# Fitting a helical minibinder to acyl carrier protein

The surface this binder covers is a helix of acyl carrier protein with exposed leucine, methionine, phenylalanine and isoleucine side chains. Acidic residues cluster at one end, and a short stretch containing proline and valine runs alongside. The target comes from Pseudomonadota, and the binder is an 85-residue minibinder with three helices.

Target sequence: MNVNVQQRVFKVFSEVLNRKETEIQPELSLRDDLQLDSLQQMTLFIALEDEFEHSLPPEEVTGLVTVKDIVSFIDRKLQETASA

Starting binder: MRESMFDAAVEVQRERLQRLFRRIEERLGEDGPWFPFRVLFYVYYGDDLDGVSPDVADILEEFKDPIVEAYRALKRLVRRYRRLR

Computed backbone of the complex, before any changes:
Amino acid sequence: MNVNVQQRVFKVFSEVLNRKETEIQPELSLRDDLQLDSLQQMTLFIALEDEFEHSLPPEEVTGLVTVKDIVSFIDRKLQETASA
Amino acid sequence: MRESMFDAAVEVQRERLQRLFRRIEERLGEDGPWFPFRVLFYVYYGDDLDGVSPDVADILEEFKDPIVEAYRALKRLVRRYRRLR
């Protein structure tokens, strides 16, 4: 489950940031390691919403620091939807 | 392929948002990696963000329409690009 979400997240990161999927690792910080500015992060979250067909409201994504945080957040959202 | 031209269109909208957020940052003296998300949340959802003062709200209302317009345009472009792939 987590692996499927992680692989899809990595593909979206690669697509949006024009980086190889191998450069995307769970422990990387969006700001410090990937050096994303706020607008790249907005574009990334828009693409993630489209990939997973799930809303990622800005107030819920505030404070997500690493790629792993994003994977975990999305995994939780998808589990909530599957229970419905 | 037209992907580079599409990427340029996305970049135009990102530059618009960047300029708007910089103007707001200058007025408020606030920045940071989540500041644009906080502004977007206020503007897009219309809620008062954790004790936003009337002075801050007035400034955000000044920029509301152009921020919403640019964000919606960015959203449409990103979604269109992904669906063409």

The structures here are all computed, so read every effect on binding as a prediction rather than a measurement.

At the start, the binder's first helix lies against target L39. Its second reaches from target S38 across M42 and F45 to P58 and V61, and its third crosses I46 toward the acidic E15, D50 and E51. Mutations always refer to the binder, and each trial modifies the current lead, the best design so far.

## Around the target's central helix

If Q18G and W34F are applied to the starting binder, predicted binding stays flat. In the first helix, Q18 rests on target L39, which glycine hardly reaches, and binder L17 loses its contact there too. In the second, W34 covers target V61 through L64, whereas phenylalanine only grazes S38. Losing this much contact at no clear cost suggests that neither original side chain is essential. The starting design remains the current lead.

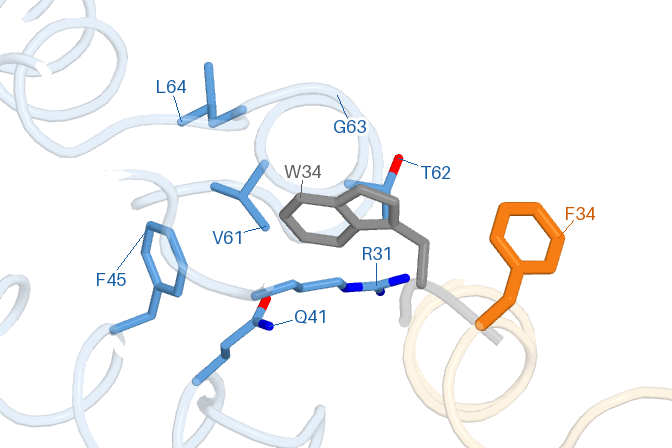
W34F near target R31, V61, T62 and L64, with the old side chain in gray, the new one in orange and target residues in blue. In every panel, a dashed line is a polar contact in that particular model; a bond that most other predictions lack is treated as absent in the text.

Combining R14M, K75Y and R82V makes predicted binding much weaker. In the current lead, R14 hydrogen-bonds to target T43, K75 lies against I46, and R82 forms salt bridges with E15, D50 and E51. The replacements cannot make the same polar contacts, but the variant has no reliable modeled placement on the target, so we cannot tell which change does the damage. None is kept.

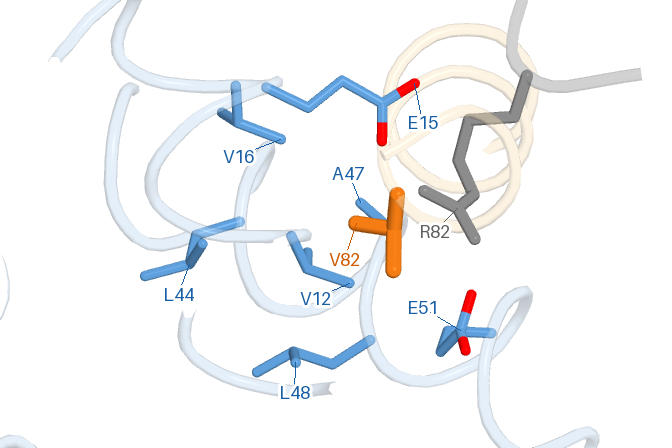
R82V near target E15, A47 and E51, with the variant overlaid on the earlier design's pose.

Honestly, the Y81F mutant looks like a wash in the prediction. Y81, in the third helix, leans on target E15. Without the hydroxyl, the ring makes no consistent contact, and binder F37 also slips off target V61. The tyrosine seems to contribute little here, and the current lead is unchanged.

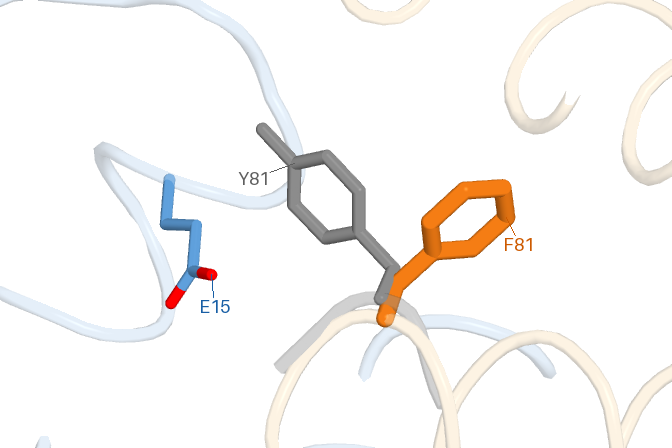
Y81F beside target E15.

Predicted affinity for the F37W variant stays about the same. F37, in the second helix, sits among target Q41, M42, F45, P58 and V61. The larger tryptophan keeps all of these and reaches T62, but binder L17 loses target L39 and binder P33 loses target R31. The site evidently has room for a bigger ring, though the gains and losses may cancel. The mutation is not adopted.

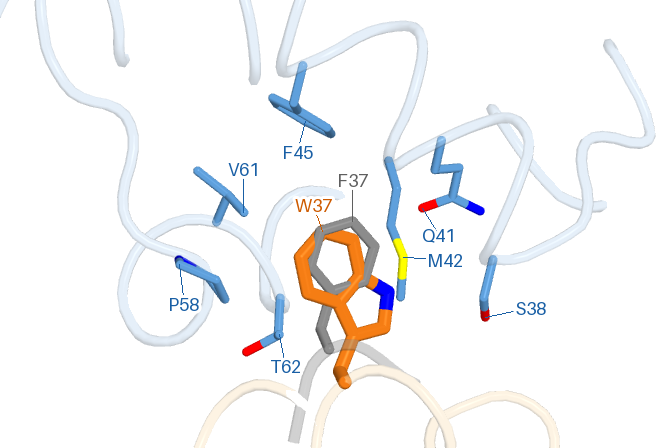
F37W among target Q41, M42, F45, P58, V61 and T62.

In the model, the variant with G32L, L74F and R85E seems to bind less strongly than the current lead. Before mutation, loop residue G32 skims target S38, L74 sits on I46, and terminal R85 just brushes E15. Leucine could restrict the loop, phenylalanine could crowd I46, and glutamate could be repelled by the acidic patch. These remain guesses, because the variant's position on the target is uncertain. All three are dropped.

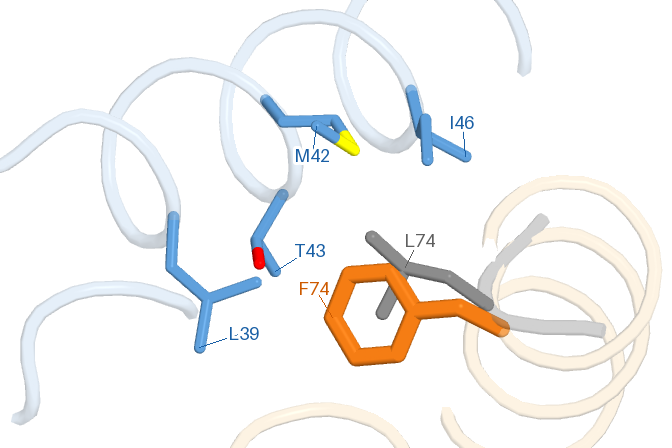
L74F near target L39, M42, T43 and I46.

If Q18R and F37W are applied together, binding is predicted to go up. Arginine keeps the contact that glutamine makes with target L39 and adds a salt bridge to target D37. W37 again extends to T62, and binder R14 picks up target Q40. Since F37W alone is neutral, the gain points to Q18R, at least in the presence of the tryptophan. Arginine suits the spot, with a hydrocarbon stem for the leucine and a positive tip for the aspartate. This variant becomes the current lead.

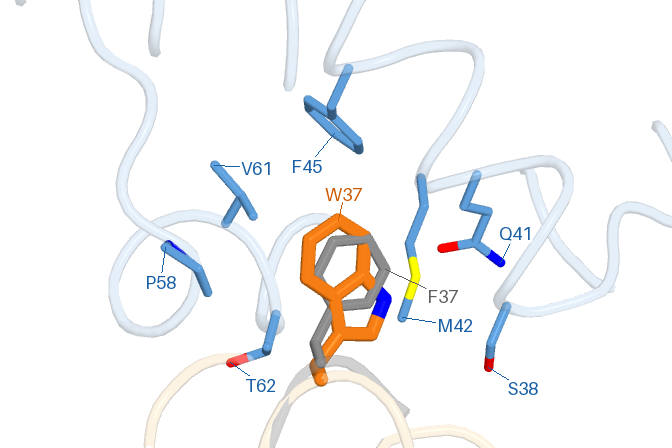
F37W, in the variant that also carries Q18R, with target Q41, M42, F45, P58, V61 and T62.

The combination of L17Y, K75I and Y81K makes modeled binding far weaker. Binder L17 sits against target L39, which the bulkier tyrosine only skims. I75 keeps the lysine's contact with I46, and K81 turns a marginal contact with E15 into a hydrogen bond to its backbone. Meanwhile, binder R14 loses its hydrogen bond to target T43. A poorer fit along the first helix is a plausible cause, though no mutation is isolated. The current lead stays.

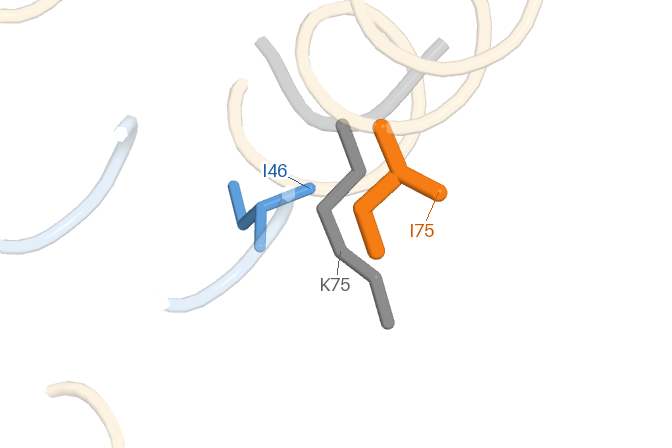
K75I against target I46.

## Target P58 and the flanks of the central helix

Honestly, the F41A mutant looks like an improvement in predicted binding. F41, in the second helix, presses against target E59, while alanine contacts P58 instead. An aromatic ring is an awkward partner for a carboxylate that prefers water, and a small methyl group may let the helix settle against the proline. The gain comes despite the loss of a salt bridge between binder R83 and target D50. F41A joins the current lead.

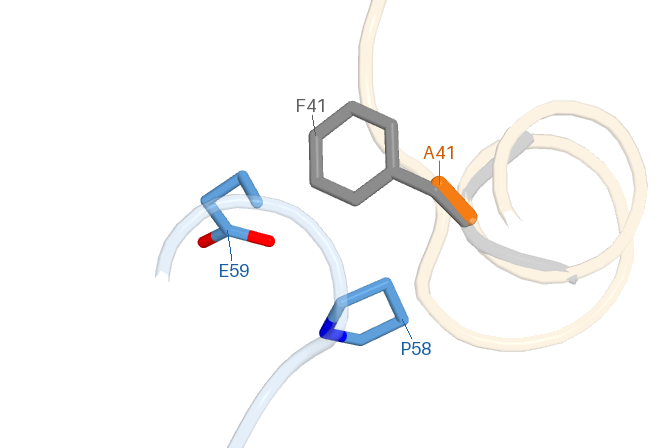
F41A beside target P58 and E59.

Predicted affinity for the variant with R14Q, L28S and W34D goes up. Q14 gives up the arginine's contact with target Q40 but still touches L39 and hydrogen-bonds to T43, so that bond does not need a positive charge. D34 trades the tryptophan's contact with T62 for a salt bridge to target R31. Position 28 has no consistent target contact before or after. Binder W37 also gains a hydrogen bond to target Q41. The new polar pairings could explain the gain, but credit belongs to the set, and all three are carried forward.

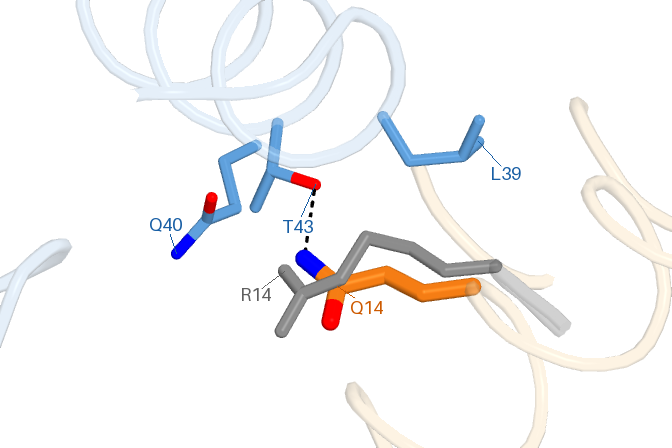
R14Q with target L39, Q40 and T43.

## The acidic patch and the binder's periphery

It seems from the prediction that the Y81F and R82M double mutant binds more strongly than the current lead. F81 now rests on target E15, where Y81 has no lasting contact in this background. M82 gives up the arginine's salt bridges to E15, D50 and E51 and lies against A47, D50 and E51. Binder R85 pairs with target E51, though it also comes near the positive K11. Binder D34 loses its bridge to R31, and binder R79 leaves D50.

Exposed salt bridges compete with water, so nonpolar packing may be worth more here. Y81F alone is neutral in the starting design, which hints at a role for methionine, but the background has changed. Both mutations enter the current lead.

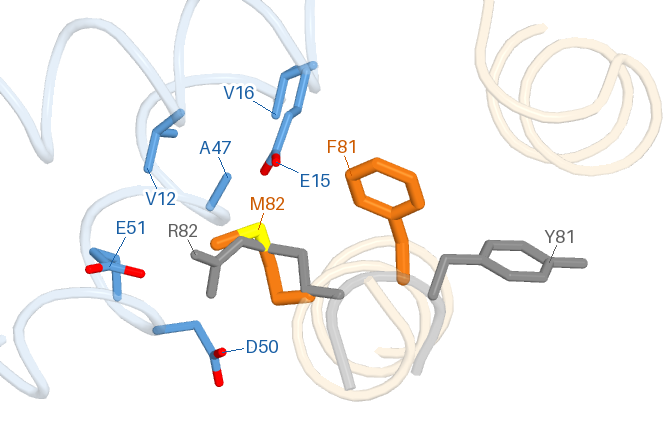
R82M and Y81F near target E15, A47, D50 and E51.

If Y44D is applied to the binder, binding is expected to go down. Neither side chain at this second-helix position has a stable target contact, yet binder W37 loses its hydrogen bond to target Q41 and binder A41 leaves P58. The effect looks indirect. Tyrosine may support the binder's own structure, while aspartate is a poor helix former and adds negative charge near an acidic target. Y44 stays.

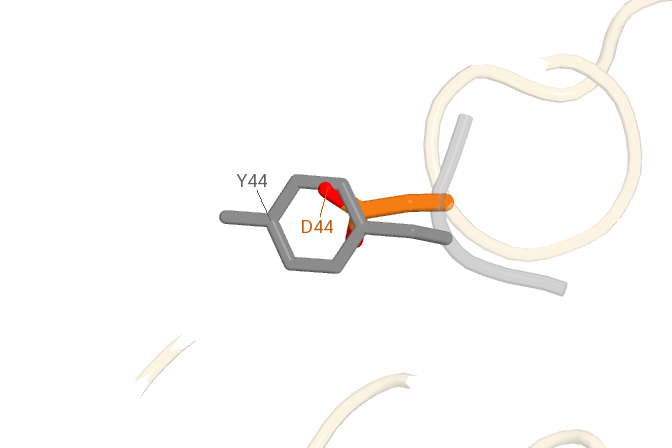
Y44D, with no target residue close enough to draw.

Pairing Y44D with L84A makes predicted binding much weaker. Neither position holds a contact with the target before or after. The same contacts to Q41 and P58 disappear, and binder P33 also loses target R31. The drop is larger than with Y44D alone, suggesting that L84, near the end of the third helix, matters in this background, although direct contacts do not explain how. Both are discarded.

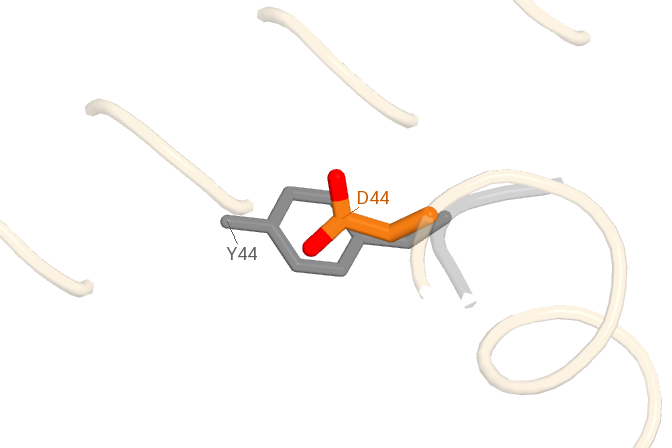
Y44D in the variant that also carries L84A, with no target residue near enough to show.

Honestly, the D58A mutant looks like a wash for modeled affinity. Binder position 58, in the third helix, makes no consistent target contact as aspartate or alanine. Removing a negative charge this far from the interface appears to do little, and the current lead is retained.

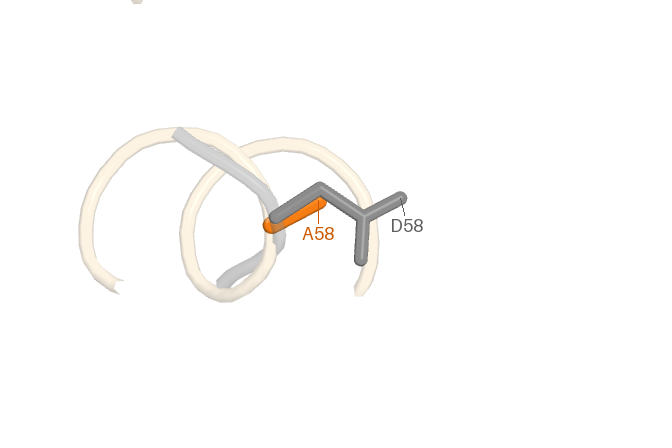
D58A, with no target residue within drawing distance.

## Along the binder's second helix and its neighbors

Predicted affinity for the P33R and P36R double mutant stays about the same. P33, in the loop before the second helix, touches target R31 and makes a backbone hydrogen bond to S38. R33 loses both and puts its positive charge near R31. R36, however, replaces the proline's packing on S38 with a hydrogen bond. Binder W37 loses its bond to Q41 and binder Y45 leaves target P57, while binder R85 moves away from the like-charged K11. These changes may offset one another, and neither mutation is kept.

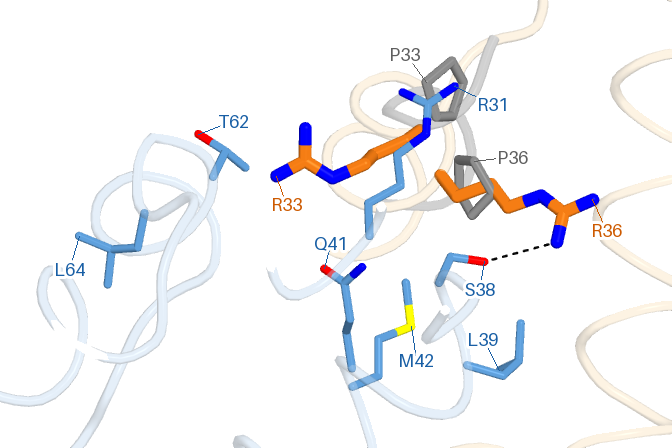
P33R and P36R near target R31, S38, L39 and Q41.

The A41Y variant seems, by prediction, to bind less strongly than the current lead. Alanine fits against target P58, whereas tyrosine only grazes P58 and E59. Binder Y45 also loses P58. Binder Y71 gains target M42 and binder D47 moves away from the like-charged E59, but these apparently do not compensate. Together with F41A, this suggests that an aromatic ring is too large here. Alanine stays.

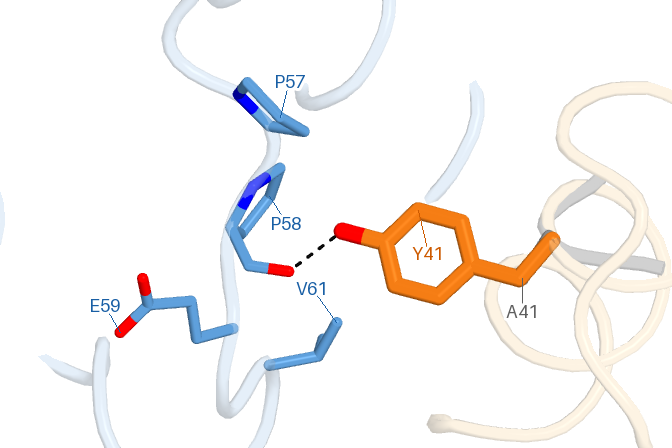
A41Y next to target P57, P58, E59 and V61.

If V10Y, A41L and L74D are applied together, predicted binding falls sharply. Y10 turns valine's glancing contact with target T43 into packing and a hydrogen bond, and L41 reaches E59 as well as P58. D74 only skims T43 and I46, losing the leucine's close fit on I46. Binder R79 gains a salt bridge to target E49, while binder Y45 and F81 lose P57 and E15, respectively. A charge against a hydrophobic patch is a likely liability, but extra bulk at 41 could also contribute. The set is dropped.

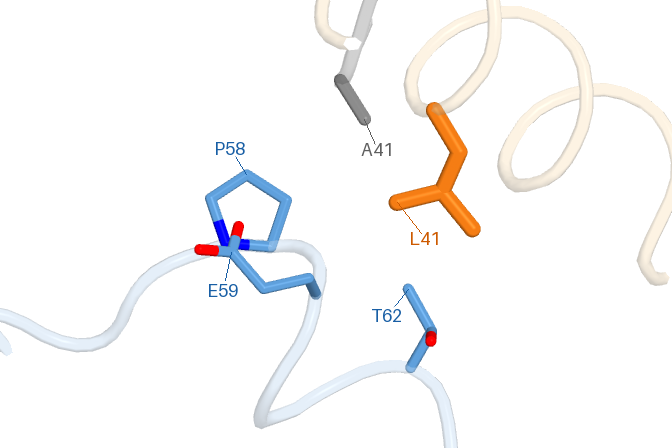
A41L beside target P58, E59 and T62.

P36I combined with M82R makes computed binding weaker. Isoleucine touches target S38 as proline does. R82 keeps the methionine's contacts and restores the salt bridges to E15, D50 and E51, and binder R79 returns to D50. However, binder P33 and W37 lose their hydrogen bonds to S38 and Q41, and binder F81 leaves E15. Either mutation could be responsible, but the restored salt bridges are not enough to make this a better design. The current lead holds.

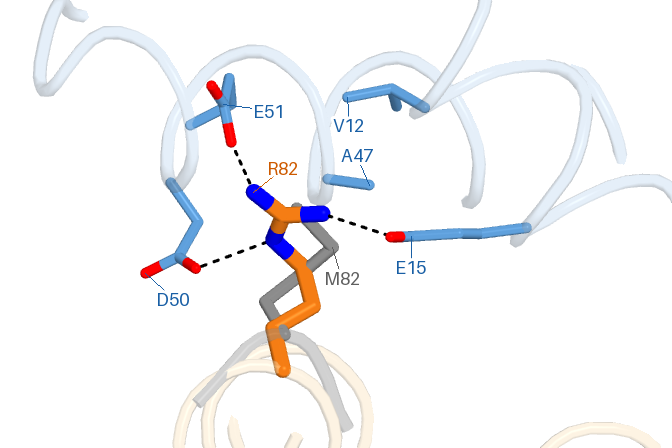
M82R facing target E15, A47, D50 and E51.

Honestly, the R2H, A41E and Y45V mutant looks like a big step backward in predicted binding. R2, near the binder's N-terminus, hydrogen-bonds to the backbone of target E15 and V16, and the shorter histidine loses that hold. E41 shifts from target P58 to E59, bringing two acidic side chains together. V45 also ends up on E59, giving up the tyrosine's cover of P57 and P58. Each change is a plausible contributor, and none is retained.

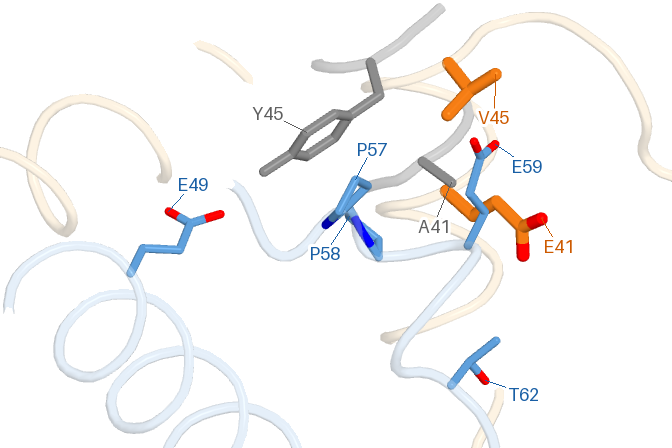
A41E and Y45V near target P57, P58 and E59.

## What the target wants from a binder

The best design overall carries R14Q, Q18R, L28S, W34D, F37W, F41A, Y81F and R82M. It is predicted to bind far better than the start, with a well-defined modeled interface.

Final binder: MRESMFDAAVEVQQERLRRLFRRIEERSGEDGPDFPWRVLAYVYYGDDLDGVSPDVADILEEFKDPIVEAYRALKRLVRRFMRLR

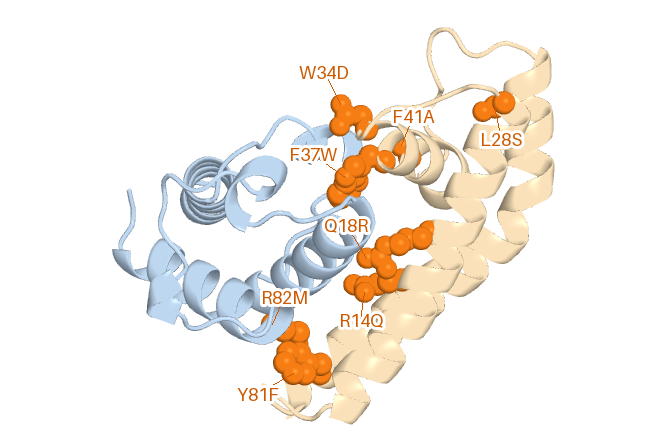
The whole final complex, with the target in pale blue, the binder in pale orange and side chains that differ from the start as orange spheres.

The predictions favor nonpolar cover along the target's central helix. Binder L17, F21 and L40 cover target L39 and M42, while Y71, L74, V78 and the stem of K75 surround I46. Binder position 37 takes a large aromatic, either phenylalanine or tryptophan, among target M42, F45 and V61. Target P58 is best met by a small residue at binder position 41, with Y45 alongside.

At the edges, the predictions favor arginine at binder position 18 to pair with target D37, and a side chain at 14 that can hydrogen-bond to target T43. The best design also uses R2 to hold the target backbone at E15 and V16. It meets the acidic patch with nonpolar F81 and M82, leaving salt bridges to R85, so a charged patch need not be matched charge for charge.

The clearest things to avoid are an aromatic ring at binder position 41 and aspartate in place of Y44, even though that residue makes no steady contact with the target. Acidic side chains facing target I46 or E59 also look risky, though that evidence comes only from combined mutations.